# Substitutions in a nanobody against a DUF6875 domain-containing protein

The target was a DUF6875 domain-containing protein from Burkholderiaceae.

Target sequence: MAMRPTQSEPLSFEEASVSKDLAKVISWIEHFLSNPHADLGRAGDVCPFARTAMLKQSFEFYLNHSESVQDLSRDIEMHMEQFHRSDTDHDIYRCRIVVPTHLEEAASAVEYVQKRLKPGFVERRLMVGQFYRGCEEPGLWNRHFRPLQSPVPLIAIRHMVPTDIAFLYNNERYTRTYLEEFGRRGHIALQQFEAAMETSK

Starting nanobody, numbered sequentially along the chain: QVQLQESGGGLVQPGGSLRLSCAASGDLDIIFITGWYRQSPGKQRELVATIDEDGRTDHVYSVKGRFTISRENAKNAWYLQMNSLKPEDTGVYYCHANLFFKGESWGQGTQVTVSS

Modelled complex:
């Protein structure tokens, strides 16, 4: 029985670039997330934070060798706690990327894990996202756009920011937690989100 | 809907100081993260420093300890104090803002030239 290793330090960009899977992720961040897109439905980059995070080298890359969805879920929960405890200066650009490499059904696994763990992330003022090749989650500003399609299945972990109301507003418990964290700025962001959705139709 | 205007650039000798200012106008409620970028001749635009609405700052390694970003929320302005200037700091400096759900806004740029 193989022991499931827990990687204690993230891979550097240089180390990640020689990994087959992580090299694809880095290229995707650089060429997709960090740029405008014709189908996005608003001005700016696909992800408003990715270009700065790349420039600051604030991505933390992990390869995950779990062989079951249950082990992946446990490992992502451990990542959540470690990310939370190891916060230095509350860098909003810090983003942990975890790529499962030993799962037959990795796309469905990251989907399941994200859904299951999202409440715990939100409680800690963190966000967890799922990405994979066929992800059908529509874009906020164009329902035909698919911003969560990545070259390999992955989980992203980061700090909650005021624009995250777009992903929390339809759940009363999440919205309450969000507003407790951001206060007046959170109410403003919610109002701006609602106004922006009206314009985009 | 957000206009940014830089001021404070100019010519300065090595070791000197400049203070850049950015004033924002328009829909000020959608501004949440602000900063400064620069572009040296023949190079890509690079981050210099950011400051969020809570006053948390970040500076790139090459300017840490010499440059200080600050933000005056009541005036919707932010500043870059540049001390101990070096010839490699020469470039066009742009103020920048991330906007709630509207992308980002940039100023027109102000020239900083450090030469003897």
């Amino acid at each position: 029985m193989a022991m499931r290793p827990t990687q204690s330090e993230p891979l550097s960009f240089e180390e990640a670039s020689v990994s087959k899977d992580l090299a694809k992720v880095i290229s995707w961040i650089e060429h997709f997330l960090s740029n405008p897109h014709a189908d996005l439905g608003r001005a700016g980059d696909v992800c408003p934070f990715a270009r700065t995070a790349m420039l600051k080298q604030s991505f933390e890359f992990y390869l995950n060798h779990s062989e079951s969805v249950q082990d992946l879920s446990r490992d992502i929960e451990m990542h959540m706690e470690q990310f939370h405890r190891s916060d230095t200066d509350h860098d909003i650009y810090r983003c942990r990327i975890v790529v499962p490499t030993h799962l037959e059904e990795a796309a469905s696994a990251v989907e399941y894990v994200q859904k299951r763990l999202k409440p715990g992330f939100v409680e800690r003022r963190l966000m967890v996202g799922q990405f994979y090749r066929g992800c059908e989650e529509p874009g906020l500003w164009n329902r035909h756009f698919r911003p969560l399609q990545s070259p390999v299945p992955l989980i992203a972990i980061r700090h909650m920011v005021p624009t995250d109301i777009a992903f929390l507003y339809n759940n009363e418990r999440y919205t309450r937690t969000y507003l407790e964290e951001f206060g007046r700025r959170g109410h403003i962001a919610l109002q701006q989100f609602e106004a922006a959705m009206e314009t985009s139709k | 809907q957000v206009q940014l205007q830089e001021s404070g650039g100019g010519l300065v000798q090595p070791g000197g100081s400049l203070r850049l200012s950015c004033a924002a106008s328009g829909d000020l409620d959608i501004i949440f993260i602000t900063g400064w970028y620069r572009q040296s001749p023949g190079k890509q635009r690079e981050l210099v420093a950011t400051i969020d609405e809570d006053g948390r700052t970040d500076h790139v390694y090459s300017v840490k300890g010499r440059f200080t970003i600050s933000r005056e929320n009541a005036k919707n302005a932010w500043y870059l104090q540049m001390n101990s200037l070096k010839p490699e700091d020469t470039g066009v400096y742009y103020c920048h803002a991330n906007l709630f759900f509207k992308g980002e806004s940039w100023g027109q740029g102000t020239q900083v030239t450090v030469s003897s």

All structures and binding effects described here were predicted by computation, not measured.

1. The first mutant, R to I at position 56 with F to L at position 100, was predicted to bind worse than its parent, the starting design, and was dropped. In CDR2, I56 lost the arginine's packing against target H90. In CDR3, L100 kept target A189 but gave up P162, T163 and Q192. Either loss could have been responsible.

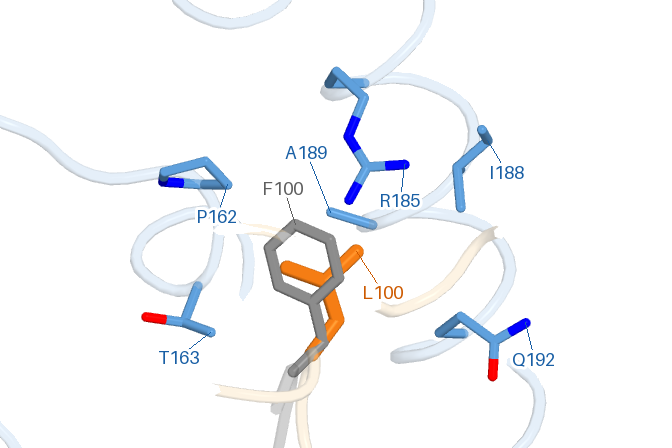
F to L at position 100, with the old side chain gray, the new one orange, and target residues including P162, T163, A189 and Q192 blue. Each close-up shows one of several predicted models, with close polar atoms joined by dashes; the discussion ignores those that don't recur across predictions.

2. Relative to the parent, E to Y at position 53 with D to A at position 58 made the nanobody a far better predicted binder, and this mutant became the parent. In CDR2, Y53 exchanged a salt bridge to target R185 for a backbone hydrogen bond, and extended its packing to target I92, V161, P162 and F182. A58 still touched target K56, losing the salt bridge to it but removing a negative charge near target D91. Covering the hydrophobic patch and relieving repulsion may both have helped.

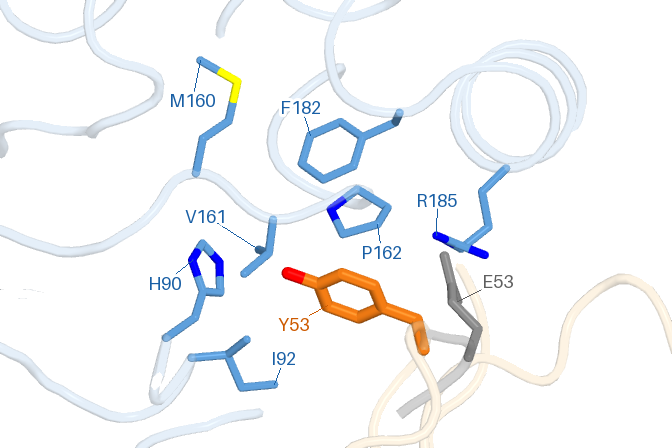
E to Y at position 53, among target I92, V161, P162, F182 and R185.

3. Carrying N to Y at position 98 and F to W at position 100, the binder was essentially unchanged in predicted binding, so the parent stayed. In CDR3, N98 had only grazed target P48, whereas Y98 lay against target G44 and P48 and hydrogen-bonded to D45. W100 covered much the same surface as phenylalanine. Binder Y53 lost target V161 and F182, which may have offset the additions.

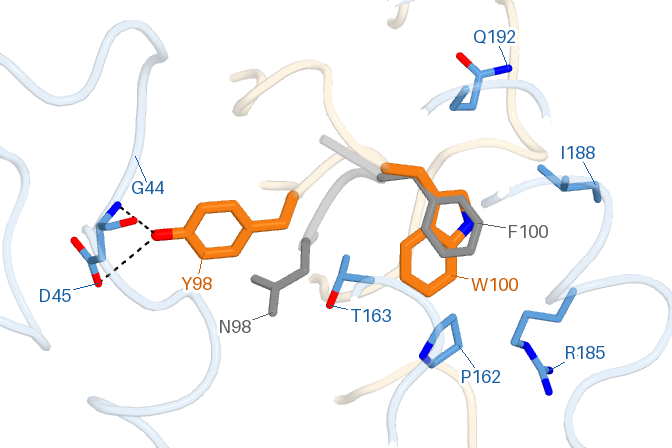
N to Y at position 98 and F to W at position 100, with target G44, D45, P162, T163 and Q192.

4. The predicted outcome for N to F at position 98 with G to L at position 103 was a loss against the parent, which was retained. F98 rested on target P48, while L103 found no lasting contact where glycine had skirted target R42, A43 and G44. The contacts did not clearly explain the loss, although CDR3 may have needed glycine's flexibility.

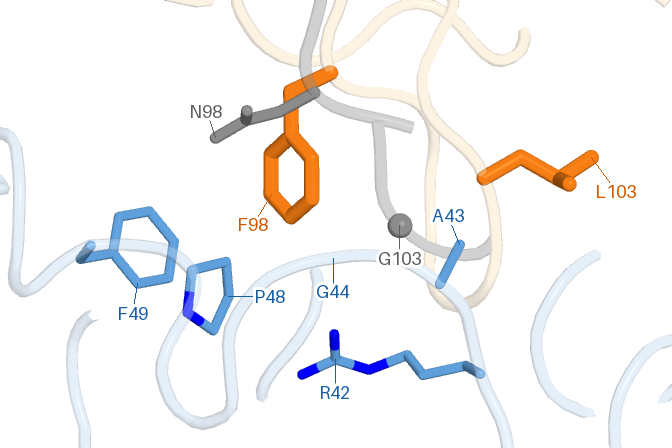
N to F at position 98 and G to L at position 103, near target R42, A43, G44 and P48.

5. The mutant with D to G at position 29 and Y to K at position 53 was predicted to bind far worse and was discarded. It could not be placed reliably on the target, so its contacts were unknown. Lysine plausibly suited the tyrosine's hydrophobic site poorly, bringing a positive charge near target R185. Glycine may also have loosened CDR1, where D29 had lightly touched target I188.

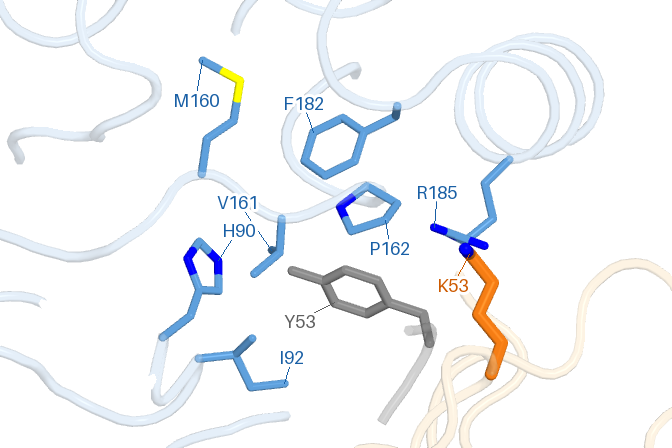
Y to K at position 53, laid onto the parent's pose beside target I92, V161, F182 and R185.

6. Compared with the parent, D to L at position 54 with F to L at position 100 gave a better predicted binder, and both substitutions were carried forward. L54 traded a salt bridge with target R185 for packing on target H90, while binder R56 moved from H90 to target D89 and hydrogen-bonded to its backbone. L100 lost target P162 and I188. The CDR2 rearrangement seemed the likelier source of the gain, though it was not tested alone.

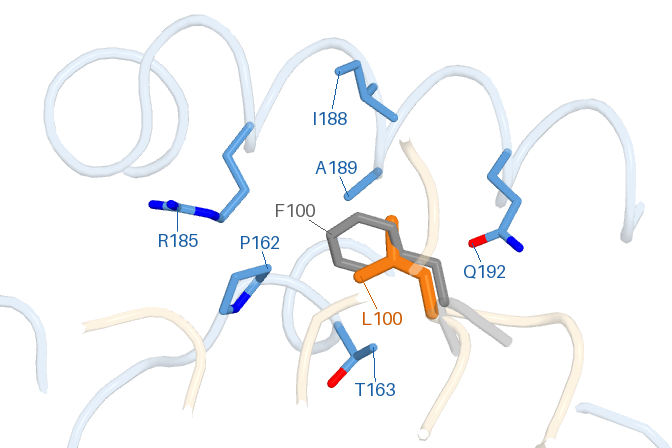
F to L at position 100, with target P162, T163, I188, A189 and Q192.

7. With I to L at position 33 and K to R at position 102, the binder improved in predicted binding and became the parent. In CDR1, L33 lay against target F49, as isoleucine had. In CDR3, R102 hydrogen-bonded to target Q192, which lysine had scarcely reached. That bond or a better leucine fit may have outweighed the loss of binder Y53's backbone hydrogen bond to target R185.

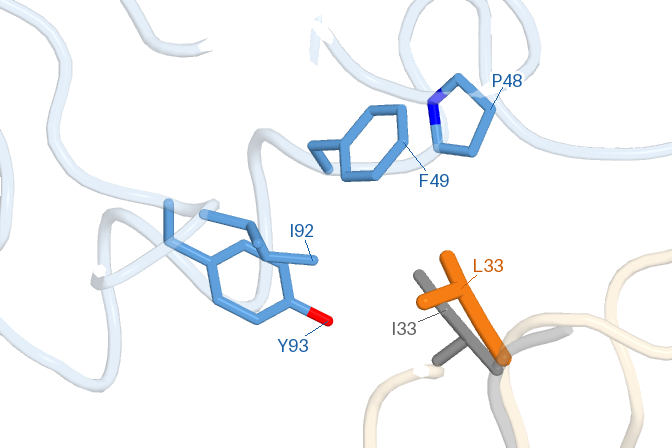
I to L at position 33, near target P48, F49, I92 and Y93.

8. For L to Y at position 33 with L to F at position 100, the computed outcome was a large loss, and the parent stood. Y33 gave up packing on target F49 for a hydrogen bond to the backbone of target P48. F100 added target P162 and T163. Since earlier parents had accommodated F100, suspicion fell on the larger, more polar residue at position 33.

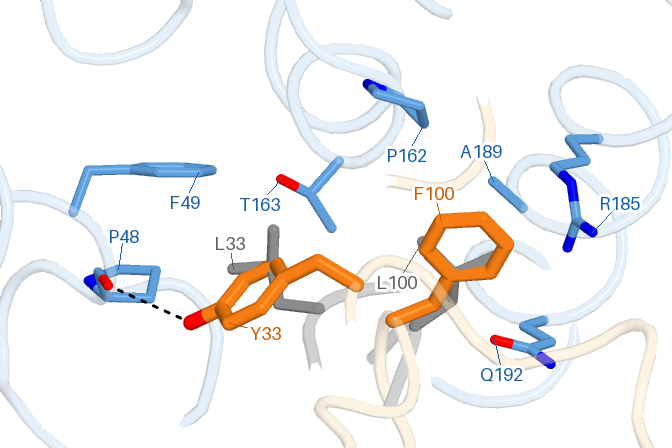
L to Y at position 33 and L to F at position 100, with target P48, F49, P162, T163 and A189.

9. The mutant with D to E at position 29 and L to Y at position 100 showed no clear predicted gain or loss and was not kept. E29 preserved the aspartate's salt bridge to target R184 and its packing on I188. Y100 reached beyond target A189 and Q192 to P162, T163, R185 and I188, but the wider coverage brought no evident benefit.

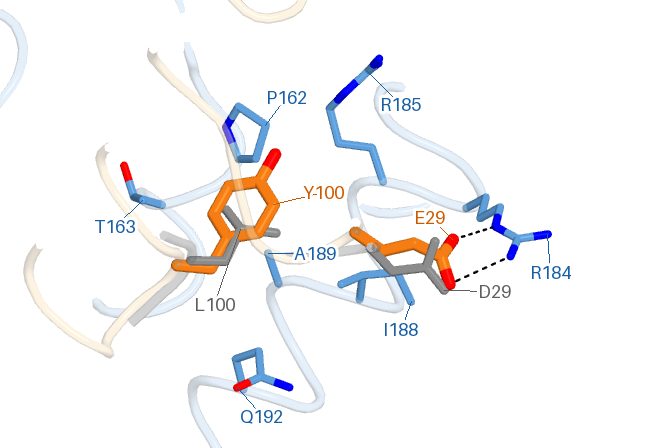
D to E at position 29 and L to Y at position 100, with target P162, R184, I188, A189 and Q192.

10. Relative to the parent, F to K at position 101 with G to V at position 103 made a far poorer predicted binder, which was dropped. No dependable model of the complex emerged. F101 had occupied a largely hydrophobic pocket lined by target L140, W141, T163, I165, A166, A189, Q192 and F193, where burying a charge would probably be costly. Valine in place of G103, beside target R42 and A43, may have added strain.

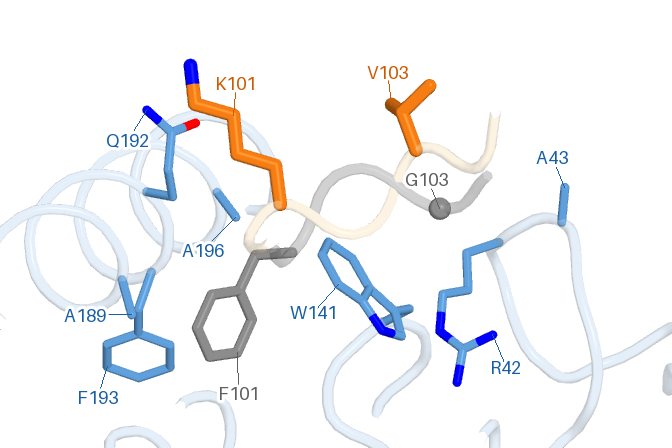
F to K at position 101 and G to V at position 103, laid onto the parent's pose near target R42, A43, W141 and F193.

11. Carrying I to F at position 31 and F to A at position 32, the binder was greatly impaired in predicted binding and was set aside. F31 gained packing on target P162, R185, I188 and A189 but lacked the earlier backbone hydrogen bond to R185. A32 lost target F49 and T163. Binder D29 and I30 also lost their contacts, suggesting a wider disturbance of CDR1.

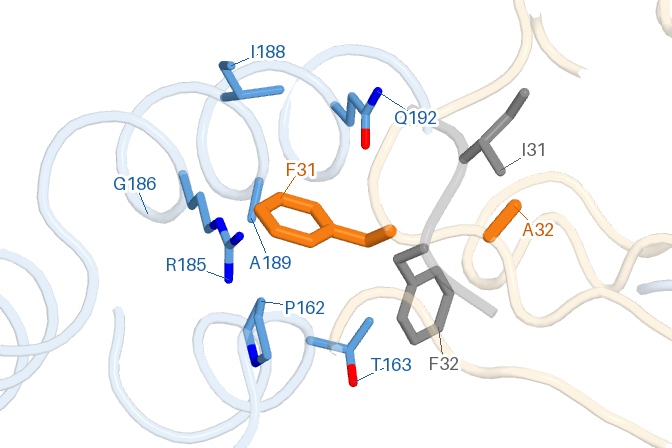
I to F at position 31 and F to A at position 32, with target P162, T163, R185, I188 and A189.

12. The predicted outcome for D to E at position 29 with L to T at position 54 was a wash, leaving the parent in place. E29 again kept target R184 and I188. T54 only brushed target I92, where leucine had packed on H90 and I92, while binder R102 gained target A196. Leucine's packing therefore appeared dispensable.

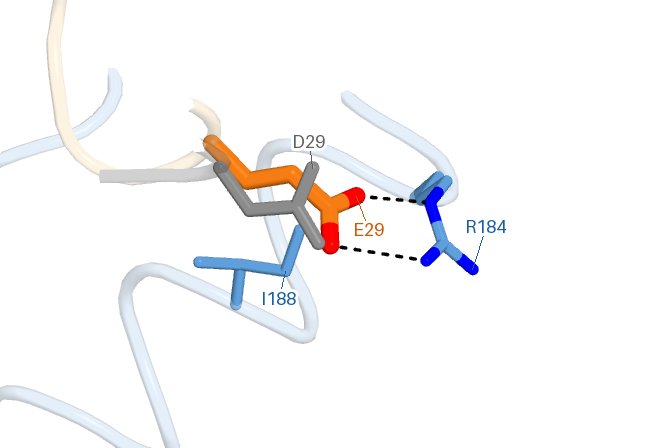
D to E at position 29, beside target R184 and I188.

13. The mutant with Y to F at position 53 and R to N at position 56 was predicted to bind about as well as the parent, which remained. F53 covered the same hydrophobic patch and made a backbone hydrogen bond to target R185, suggesting that the ring mattered more than the hydroxyl. N56 lost the arginine's hold on target D89 at little apparent cost.

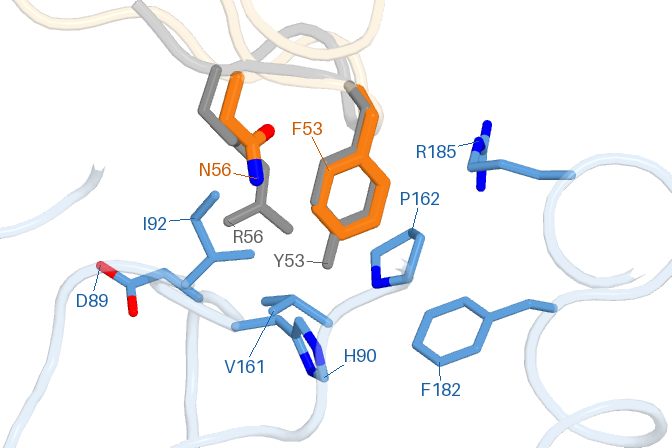
Y to F at position 53 and R to N at position 56, with target D89, H90, I92, F182 and R185.

14. Against the parent, T to I at position 50 with F to L at position 101 produced a much poorer predicted binder, which was discarded. In CDR2, I50 packed on target T52, which threonine had hardly touched. L101 contacted target Q192, F193 and A196 but lost the rest of the pocket, including L140, W141 and I165. Hydrophobicity without the ring's reach was probably insufficient, though I50 could have contributed.

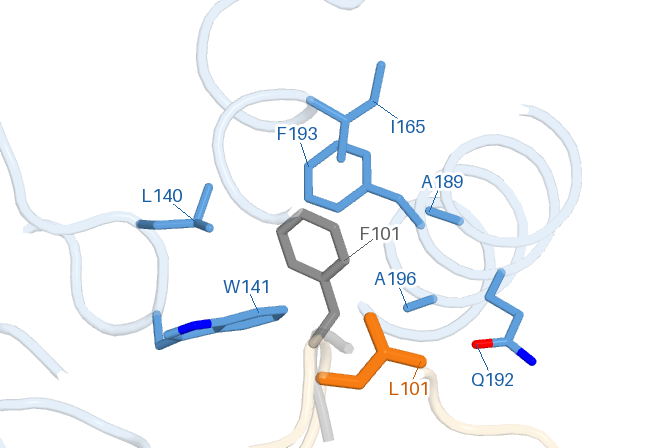
F to L at position 101, among target L140, W141, I165, Q192 and F193.

15. With I to L at position 30 and Y to E at position 53, the binder was severely impaired in predicted binding, and the parent was retained. L30 touched target Q192 as isoleucine had. E53 restored the salt bridge to target R185 but lost I92, V161, P162 and F182. Charge pairing again seemed a poor replacement for aromatic packing here.

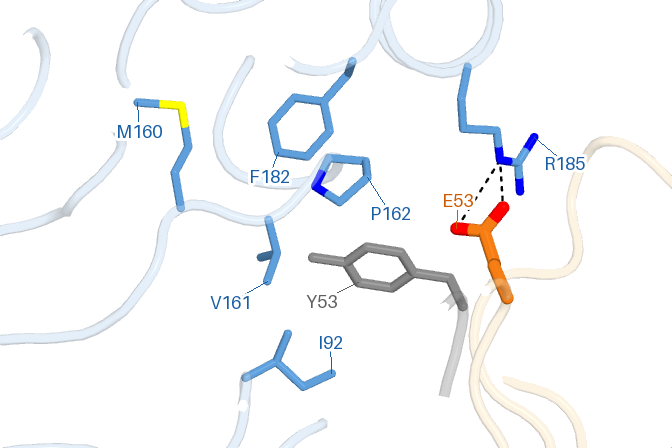
Y to E at position 53, with target I92, V161, P162, F182 and R185.

The best design was mutant 7, which had a confidently modelled interface and was predicted to bind far better than the start. Its new residues were L33, Y53, L54, A58, L100 and R102.

Final sequence: QVQLQESGGGLVQPGGSLRLSCAASGDLDIIFLTGWYRQSPGKQRELVATIDYLGRTAHVYSVKGRFTISRENAKNAWYLQMNSLKPEDTGVYYCHANLLFRGESWGQGTQVTVSS

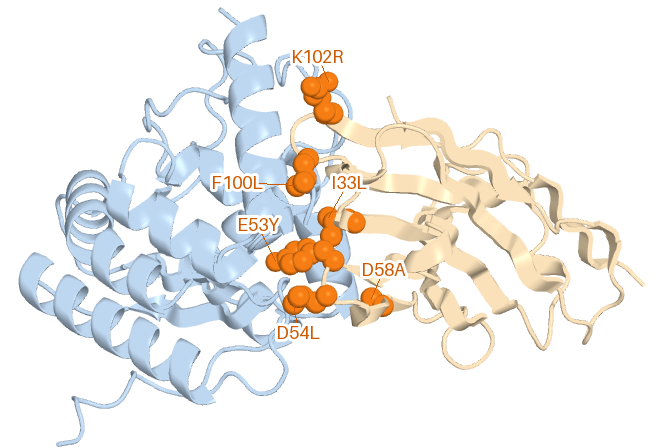
The final complex, with the target pale blue, the binder pale orange and side chains that differ from the start as orange spheres.

Because substitutions came in pairs, preferences at single positions were inferences. The predictions chiefly favored aromatic anchors on the binder: tyrosine or phenylalanine at position 53, over target I92, V161, P162 and F182, and phenylalanine at 101, in the pocket around target W141 and F193. They also favored binder F32 and an aliphatic residue at 33 against target F49, uncharged residues at 54 and 58, and arginine at 102 beside target Q192. Position 29 accepted either acidic residue opposite target R184, and position 100 accepted leucine or an aromatic ring. The predictions argued against charge at 53 or 101, smaller side chains at 32 or 101, bulky rings at 31 or 33, and replacing glycine at 103.